# Reading side-chain swaps in an antibody against RusA

Target, endodeoxyribonuclease RusA from unclassified Ackermannviridae: MITVDLPFRLPGANEYTNACRRNRFAGGKVKSDYTQAVALYFRGLPPVTEPVKIRFIWHERTRRRDKDNVAFGKKFILDGMQSAGFLPNDNNRWVVGFEDCFVYDGRDGVEIEIIEKMEE

Starting antibody Fv, with VH and VL each numbered sequentially: VH: QVQLVESGGGVVQPGRSLRLSCAASGFTFSYYIMHWVRQAPGKGLEWVALIRRDGNKKYYADSVKGRFTISRDNSKNTVYLQVNTLRAEDTALYYCAREIGDGYRNTPFGLDYWGQGTLVTVSS VL: QSVLTQPPSVSAAPGQMVTISCSGSSSNTRYYPFSWYQHLPGTAPKLLIYDNNKRPSGIPDRFSGSKSGTSVTLGITGLQTGDEADYYCGTPDPSTQAYVFGGGTKLTVL

The two are predicted to dock like this:
């Protein structure tokens, strides 16, 4: 099992949609910036060679953001994994499922666990 | 005990080539991203290149791109730097360094072990 | 390309505290992990801090790191004469697929 810890908060669905509505270049900039930042944390890992399940442990300071809004951050994580060459593609052939856990412990971050096909 | 030992430096004329080597011991070499970092006389540290664990991805500083080639042989626990078309500004002490990691978790950056360096002097 | 700015020198007396700053030129550097290195003349550089604020095994807790936005700070308390060295910050730059070091800070212990 491979684990990665992102020590920063990812944009939620509302934050990203608002950037896109404000300016099409602003939305593209948000996507590019967070994709590049996530990719740093996967660049040193060997590429997966089998289908994976991905577990996300979302660390939030408060319960203010709805869980689906928080979990929208998967978009940037999957994009970053692909940009880093860690995940070949995020289609059903390579990603067999997601699990989401939410922890309210006063920090921003995401723990990501990569679980190879059914070996958990 | 982790150890990195560079070799292959020397005095050469501009336009010539050298091959630097870094022999690794005391750890599972194939689990680690490896770097070259140099320091010119009176200057600071300058990152030169990195190579991923299996050798598939290589990255270079703009100042050396197209002239230098990083490679590795995991069966010999060795990383190499081929330095071609040498210029006076390539004169430096060349360090080999290991990126922190353990193969199961990625700590995105930190060069936790360094060699003592091998000196390259480019002069006529 | 990102540029990391450090003061060229700092000084303090033995037993005192000093801080060394490092600032990134791009707003994107707020998301990047920073590391700090000690470089004593005639020796290999030594990792003091990685991932902004983490110490490798064997580094005493009088060395600390912190990050605020695009700026990071190395703190050294209880200064010793053996701390006299050059100090470098470093961070990856994914936009160029490169890594970058700051210009270095010479610490003098008076």
């Amino acid at each position: 099992m491979i684990t990665v810890d992102l020590p920063f908060r990812l944009p939620g669905a509302n934050e990203y949609t608002n950037a896109c509505r404000r300016n099409r270049f602003a939305g593209g900039k948000v996507k590019s910036d967070y994709t590049q930042a996530v990719a740093l944390y996967f660049r040193g890992l060997p590429p997966v060679t089998e289908p994976v399940k991905i577990r996300f442990i979302w660390h939030e300071r408060t319960r203010r953001r709805d869980k689906d809004n928080v979990a929208f951050g998967k978009k940037f994580i999957l994009d970053g994994m692909q940009s880093a060459g860690f995940l070949p593609n995020d289609n059903n052939r390579w990603v067999v499922g997601f699990e989401d856990c939410f922890v309210y412990d006063g920090r921003d971050g995401v723990e990501i666990e990569i679980i190879e096909k059914m070996e958990e | 005990q982790v150890q990195l030992v560079e070799s292959g430096g020397g005095v050469v004329q501009p336009g010539r080539s050298l091959r630097l080597s870094c022999a690794a011991s005391g750890f599972t070499f194939s689990y680690y991203i490896m770097h070259w970092v140099r320091q010119a006389p009176g200057k600071g540290l300058e990152w030169v290149a990195l190579i991923r664990r299996d050798g598939n991805k290589k990255y270079y500083a703009d100042s050396v791109k197209g002239r230098f080639t990083i490679s590795r042989d995991n069966s010999k626990n060795t990383v190499y730097l081929q330095v071609n078309t040498l210029r006076a500004e390539d004169t430096a002490l060349y360090y080999c360094a290991r990126e922190i990691g353990d193969g199961y978790r990625n700590t995105p950056f930190g060069l936790d072990y360094w060699g003592q360096g091998t000196l390259v002097t480019v002069s006529s | 390309q990102s540029v990391l700015t450090q003061p060229p020198s700092v000084s303090a007396a033995p037993g005192q505290m000093v801080t060394i700053s490092c600032s990134g030129s791009s707003s994107n550097t707020r998301y990047y992990p920073f590391s700090w290195y000690q470089h004593l003349p005639g020796t290999a550089p030594k990792l003091l801090i990685y991932d902004n604020n983490k110490r490798p095994s064997g580094i005493p807790d009088r060395f600390s790191g912190s990050k605020s936005g695009t700026s990071v700070t190395l703190g050294i308390t209880g200064l010793q004469t053996g701390d006299e060295a050059d100090y470098y910050c470093g961070t990856p730059d994914p936009s160029t697929q490169a890594y970058v070091f700051g210009g270095g800070t010479k610490l003098t212990v008076l």

Every structure here is predicted, and every binding outcome is computed from those structures rather than measured.

1. Q: What happens on changing VH proline 108 to glutamine and VL asparagine 28 to arginine? A: Computed binding stays about level, so the starting design remains the parent sequence. VL Arg28 replaces a hydrogen bond to target Asp33 with a salt bridge, but sits near the like charge of target Lys29. VH Gln108 gives up proline's packing against target Tyr41. These effects may cancel.

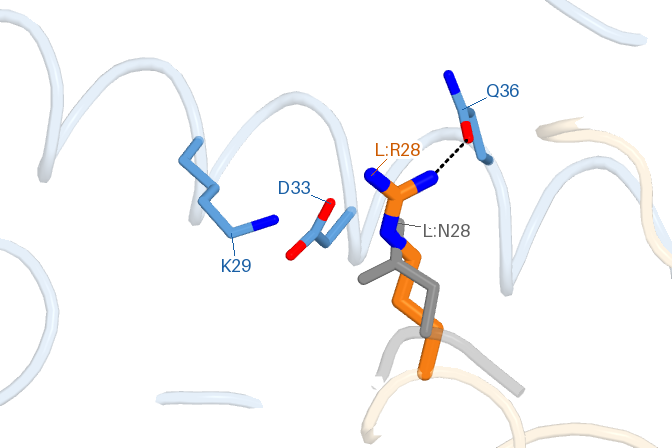
VL asparagine 28 (gray) to arginine (orange), with target Lys29, Asp33 and Gln36 in blue. Throughout, dashed lines are the polar contacts of just the one model drawn; a bond that most other predictions lack is treated as absent in the text.

2. Q: What if VL asparagine 28 to arginine comes with VH arginine 53 to leucine? A: Predicted affinity is essentially unchanged, and neither swap is kept. The salt bridge to target Asp33 forms again. In CDR-H2, VH Leu53 loses a hydrogen bond to the target's Gly44 backbone but rests against Gly44 and Pro46, suggesting that this bond is dispensable.

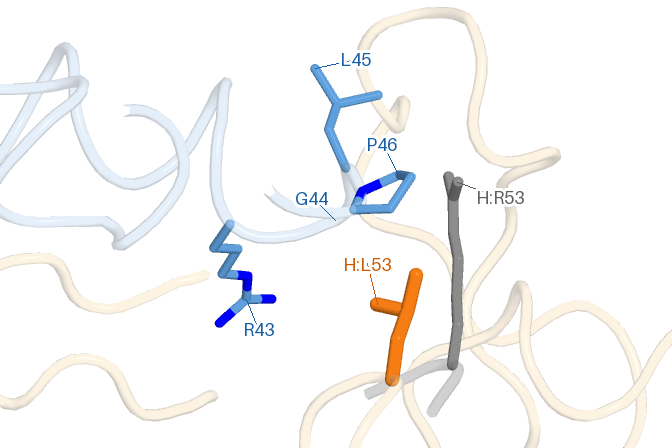
VH arginine 53 to leucine, beside target Gly44 and Pro46.

3. Q: How does a mutant with VH glutamate 99 to tyrosine and VL aspartate 51 to tyrosine fare? A: Computed binding goes down, and the parent sequence stays. VH Glu99 in CDR-H3 forms a salt bridge with target Arg43, whereas VL Asp51 only grazes target Tyr41. Losing the charge pair is a plausible cause, but neither tyrosine can be placed reliably.

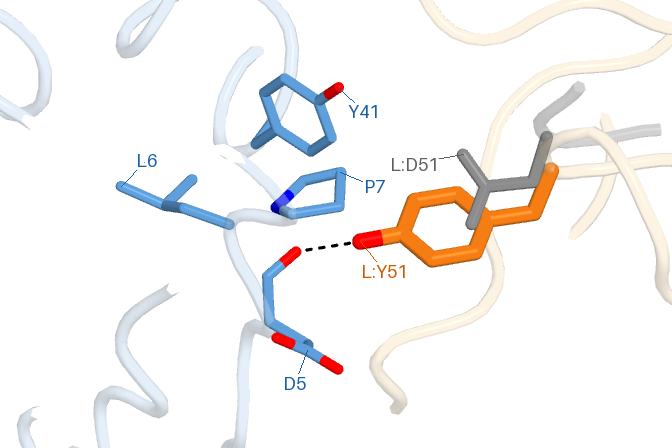
VL aspartate 51 to tyrosine, with target Asp5, Pro7 and Tyr41.

4. Q: What follows from VH proline 108 to isoleucine plus VL tyrosine 31 to histidine? A: The pair is computed to be neutral and is set aside. In CDR-L1, VL His31 still lies against target Phe8 and Tyr34. It loses the hydrogen bond to Tyr34 and the contact with target Ala37, while its backbone gains a bond to target Tyr41. VH Ile108 only brushes Tyr41, where proline packs.

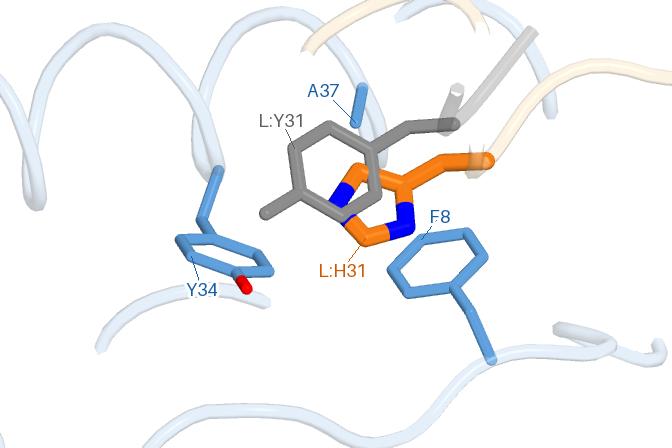
VL tyrosine 31 to histidine, with target Phe8, Tyr34 and Ala37.

5. Q: What about VH arginine 53 to serine with VL tyrosine 31 to phenylalanine? A: Predicted affinity increases, and this mutant becomes the parent sequence. VL Phe31 keeps tyrosine's packing against target Phe8, Tyr34 and Ala37, and its backbone hydrogen-bonds to target Tyr41. VH Ser53 hardly reaches the target. The largely nonpolar patch may prefer a ring without a hydroxyl, although the pairing prevents crediting either swap alone.

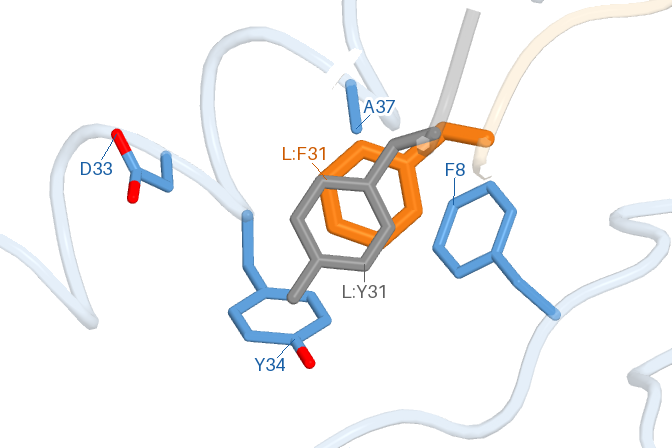
VL tyrosine 31 to phenylalanine, with target Phe8, Tyr34 and Ala37.

6. Q: Where do VH asparagine 106 to leucine and VL proline 92 to tryptophan lead? A: To a predicted loss, so both are dropped. VH Leu106 touches target Tyr41 and Leu45 but lacks asparagine's main-chain hydrogen bond with target Thr3. In CDR-L3, VL Trp92 keeps target Leu40 and reaches Arg43, while VL Tyr32 loses its hold on target Ala37 and Tyr41. The bulky indole may disturb neighboring packing.

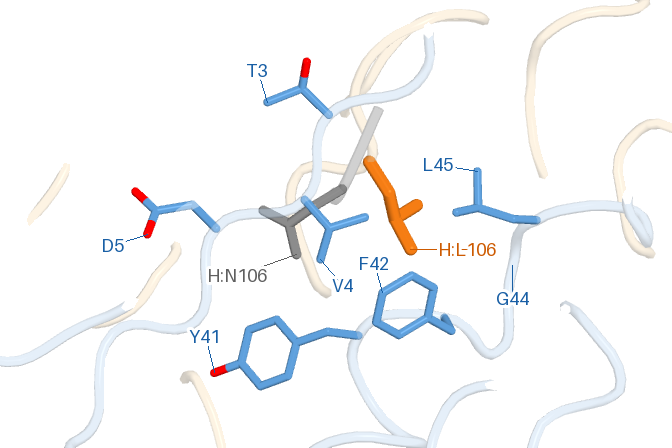
VH asparagine 106 to leucine, among target Thr3, Val4, Tyr41 and Leu45.

7. Q: What is the effect of VH arginine 52 to isoleucine with VH lysine 57 to tyrosine? A: Computed binding goes down sharply, and the parent sequence stands. In the parent, VH Arg52 lies against target Gly44 and VH Lys57 skims target Ala84. The swaps strip positive charge from CDR-H2, but without a dependable model of the mutant complex, the contacts cannot explain the drop.

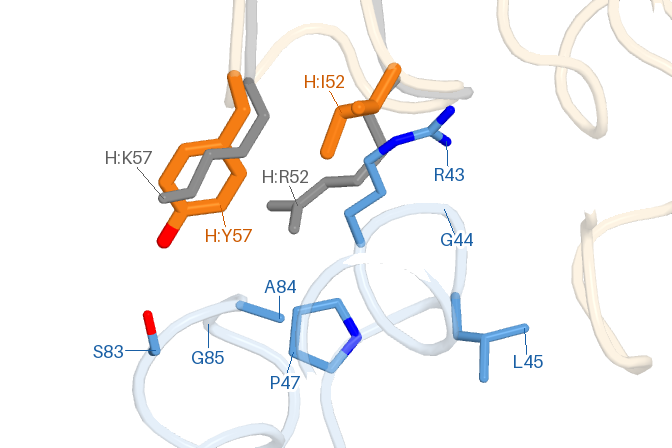
VH arginine 52 to isoleucine and lysine 57 to tyrosine, with target Arg43, Gly44 and Ala84.

8. Q: And VH arginine 105 to methionine alongside VL proline 92 to tryptophan? A: This is computed to be strongly unfavorable and is discarded. VH Arg105 has only glancing contact with target Thr3 and Leu45, VL Pro92 rests on target Leu40, and the mutant's placement is uncertain. Both mutants carrying VL Trp92 lose ground, which casts suspicion on it without isolating it.

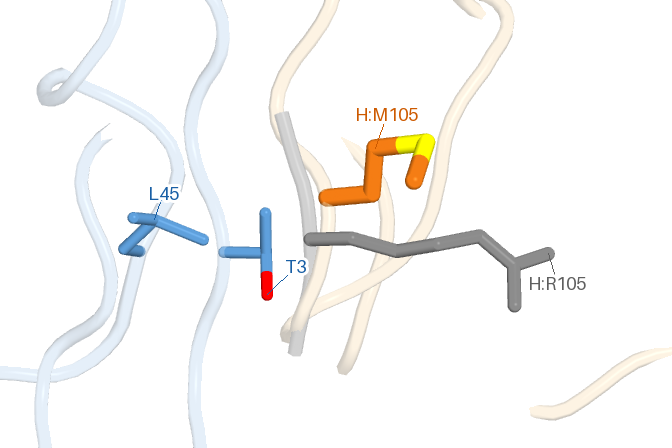
VH arginine 105 to methionine, with target Thr3 and Leu45.

9. Q: What comes of VH serine 53 to threonine and VH tyrosine 104 to lysine? A: Predicted affinity holds about steady, and the parent sequence is retained. VH Thr53, like serine, stays at the fringe near target Gly44. VH Lys104 preserves the backbone hydrogen bond with target Thr3. That bond uses no side-chain atoms, which probably explains why such different residues are tolerated.

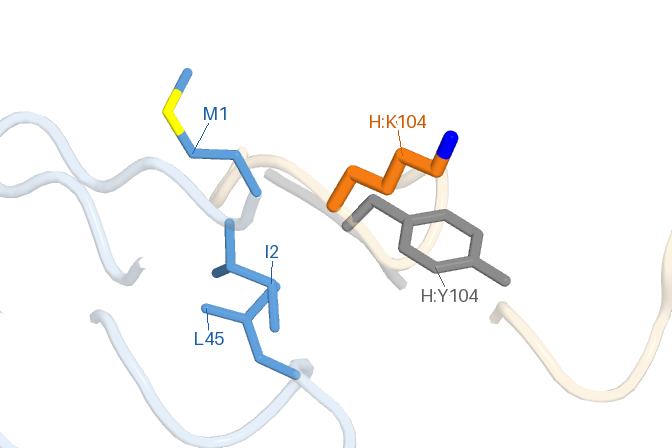
VH tyrosine 104 to lysine, near target Met1, Ile2 and Leu45.

10. Q: How does the design respond to VL phenylalanine 31 to asparagine and VL alanine 98 to asparagine? A: Predicted affinity decreases, so neither is adopted. VL Asn31 keeps only Phe8 from the target patch that phenylalanine covers, and VL Asn98 loses alanine's faint contact with target Arg43. A small polar amide seems a poor substitute for a ring, though either swap could contribute.

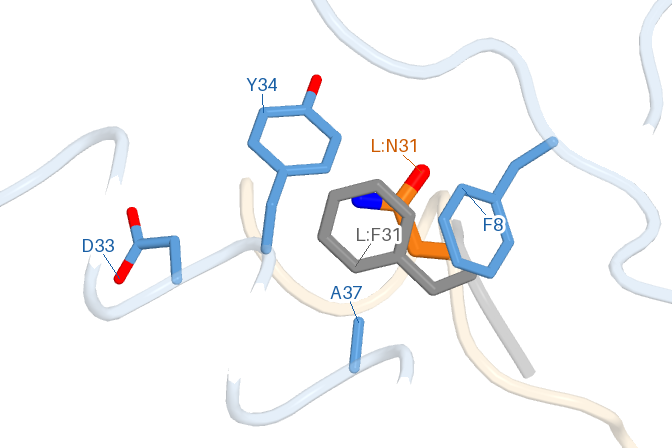
VL phenylalanine 31 to asparagine, with target Phe8, Tyr34 and Ala37.

11. Q: What do VH tyrosine 104 to tryptophan and VH asparagine 106 to valine do together? A: Computed binding scarcely moves, and the parent sequence carries on. VH Trp104 maintains the backbone bond with target Thr3. VH Val106 loses its own bond to Thr3 but nestles against target Val4 and Leu45, so nonpolar packing may compensate. Losing that bond is therefore unlikely to explain mutant 6 by itself.

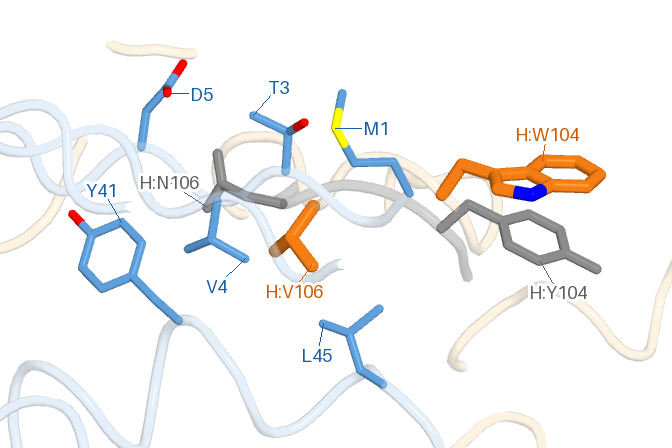
VH asparagine 106 to valine and tyrosine 104 to tryptophan, with target Thr3, Val4 and Leu45.

12. Q: What results from VH arginine 52 to tyrosine with VL serine 95 to arginine? A: A predicted loss, and the mutant is left behind. VH Tyr52 leans on target Arg43 instead of Gly44, while VL Arg95 gains only a slight touch of target Gln36. Elsewhere, VL Tyr32 comes away from target Ala37 and Tyr41. Together with mutant 7, this suggests that VH Arg52 is hard to replace.

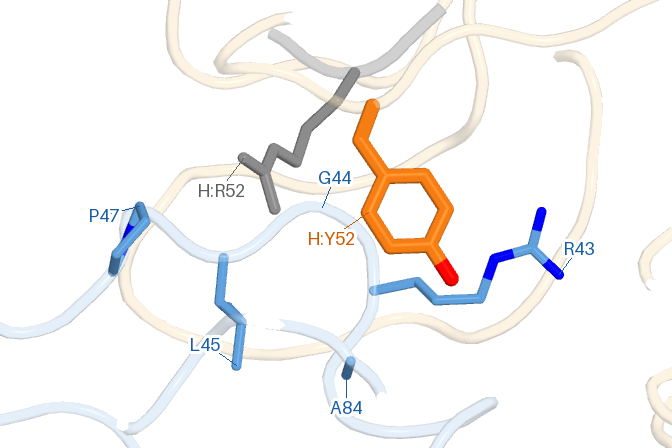
VH arginine 52 to tyrosine, beside target Arg43, Gly44 and Ala84.

13. Q: How about VH tyrosine 104 to valine plus VL proline 94 to leucine? A: Computed binding goes up, and both swaps enter the parent sequence. VH Val104 retains the backbone bond with target Thr3. Where VL Pro94 just grazes target Gln36, leucine packs along the target helix at Asp33, Gln36 and Ala37. That broader coverage is a likely contributor, though it is not tested alone.

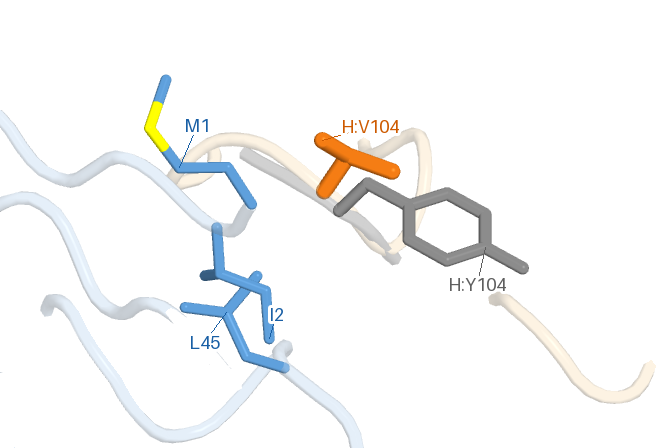
VH tyrosine 104 to valine, near target Met1, Ile2 and Leu45.

14. Q: What happens with VH isoleucine 33 to glutamate and VL alanine 98 to tyrosine? A: Predicted affinity decreases steeply, and the pair is rejected. In CDR-H1, VH Glu33 trades packing against target Arg43 and Gly44 for a salt bridge with Arg43. VL Tyr98 finds no lasting contact, and VH Val104 and Asn106 lose their backbone bonds to target Thr3. A new charge pair apparently cannot offset the wider disruption.

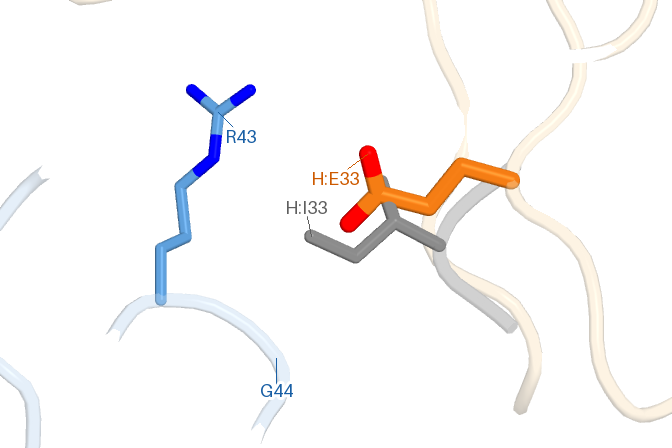
VH isoleucine 33 to glutamate, with target Arg43 and Gly44.

15. Q: How do VH glutamate 99 to leucine and VL glutamine 97 to lysine play out? A: They are computed to be unfavorable, leaving the parent sequence in place. VH Leu99 cannot form the salt bridge with target Arg43. VL Lys97 still touches target Gln36, but loses the hydrogen bond to its backbone and the packing against target Leu40. As in mutant 3, removing the glutamate plausibly carries a cost.

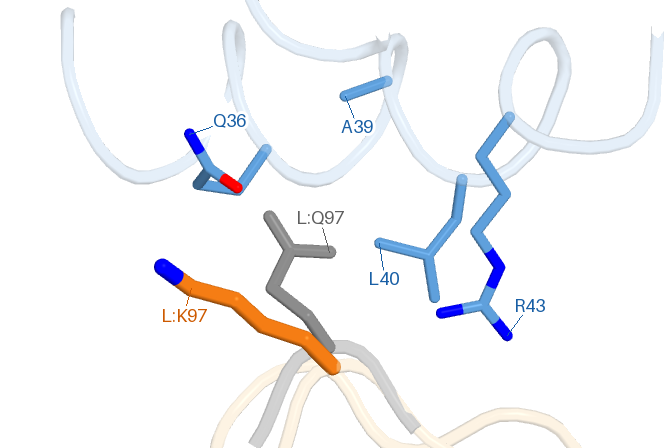
VL glutamine 97 to lysine, with target Gln36, Leu40 and Arg43.

16. Q: What follows from VH serine 53 to arginine and VL tyrosine 32 to phenylalanine? A: A predicted gain, and both are kept. VH Arg53, the starting residue, packs against target Pro46. VL Phe32 covers target Ala37, Leu40 and Tyr41 just as tyrosine does, and VL Phe31 adds contact with target Asp33. Either the longer reach or the less polar ring could be responsible.

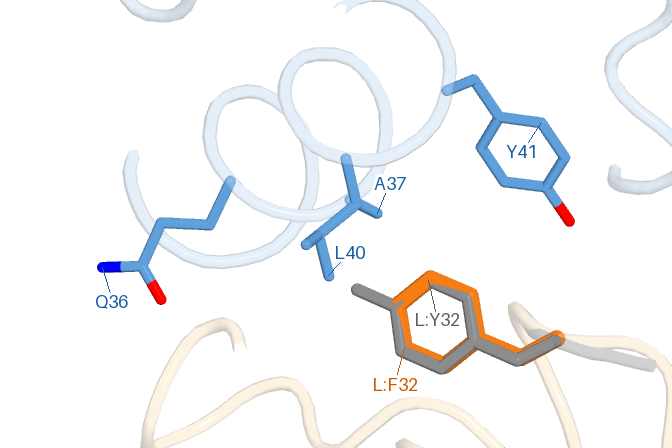
VL tyrosine 32 to phenylalanine, with target Ala37, Leu40 and Tyr41.

Mutant 16 is the best of the series, with a confidently modelled interface and computed binding far above the start. Its net swaps are VH tyrosine 104 to valine, VL tyrosine 31 to phenylalanine, VL tyrosine 32 to phenylalanine and VL proline 94 to leucine.

Final sequence: VH: QVQLVESGGGVVQPGRSLRLSCAASGFTFSYYIMHWVRQAPGKGLEWVALIRRDGNKKYYADSVKGRFTISRDNSKNTVYLQVNTLRAEDTALYYCAREIGDGVRNTPFGLDYWGQGTLVTVSS VL: QSVLTQPPSVSAAPGQMVTISCSGSSSNTRFFPFSWYQHLPGTAPKLLIYDNNKRPSGIPDRFSGSKSGTSVTLGITGLQTGDEADYYCGTPDLSTQAYVFGGGTKLTVL

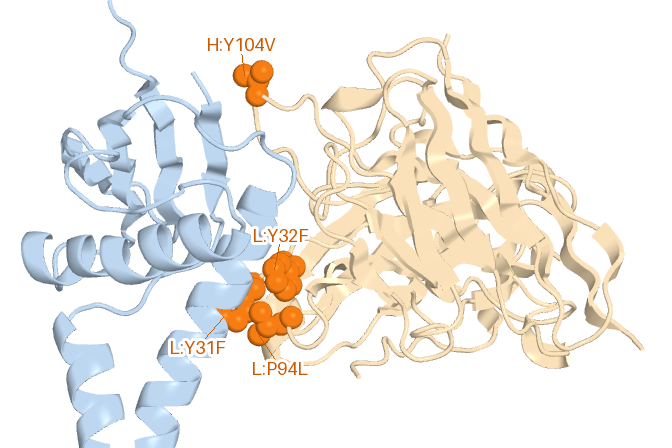
The whole final complex, with the target pale blue, the antibody pale orange and side chains that differ from the start as orange spheres.

What does RusA want from a binder? Because every swap comes paired, each preference is an inference. The predictions favor nonpolar coverage of the target helix from Asp33 to Tyr41 and of nearby Phe8: phenylalanine at VL 31 and 32, and leucine at VL 94, supported by VL Gln97 and VH Phe109. Around target Arg43, they favor VH Glu99 for the salt bridge, VH Ile33 for packing, and VH Arg52 for hydrogen bonds to the target backbone at Arg43 and Ala84.

At target Thr3, the modelled grip comes from the main chain of VH 104 and 106, and VH 104 accepts varied side chains. VH 53 is also permissive, with arginine in the best design.

The predictions argue against replacing VH Arg52 or Glu99, putting an acid at VH 33, or exchanging the VL 31 ring for a small polar group. Tryptophan at VL 92, methionine at VH 105 and larger residues at VL 98 also deserve caution, since they appear only in mutants with predicted losses.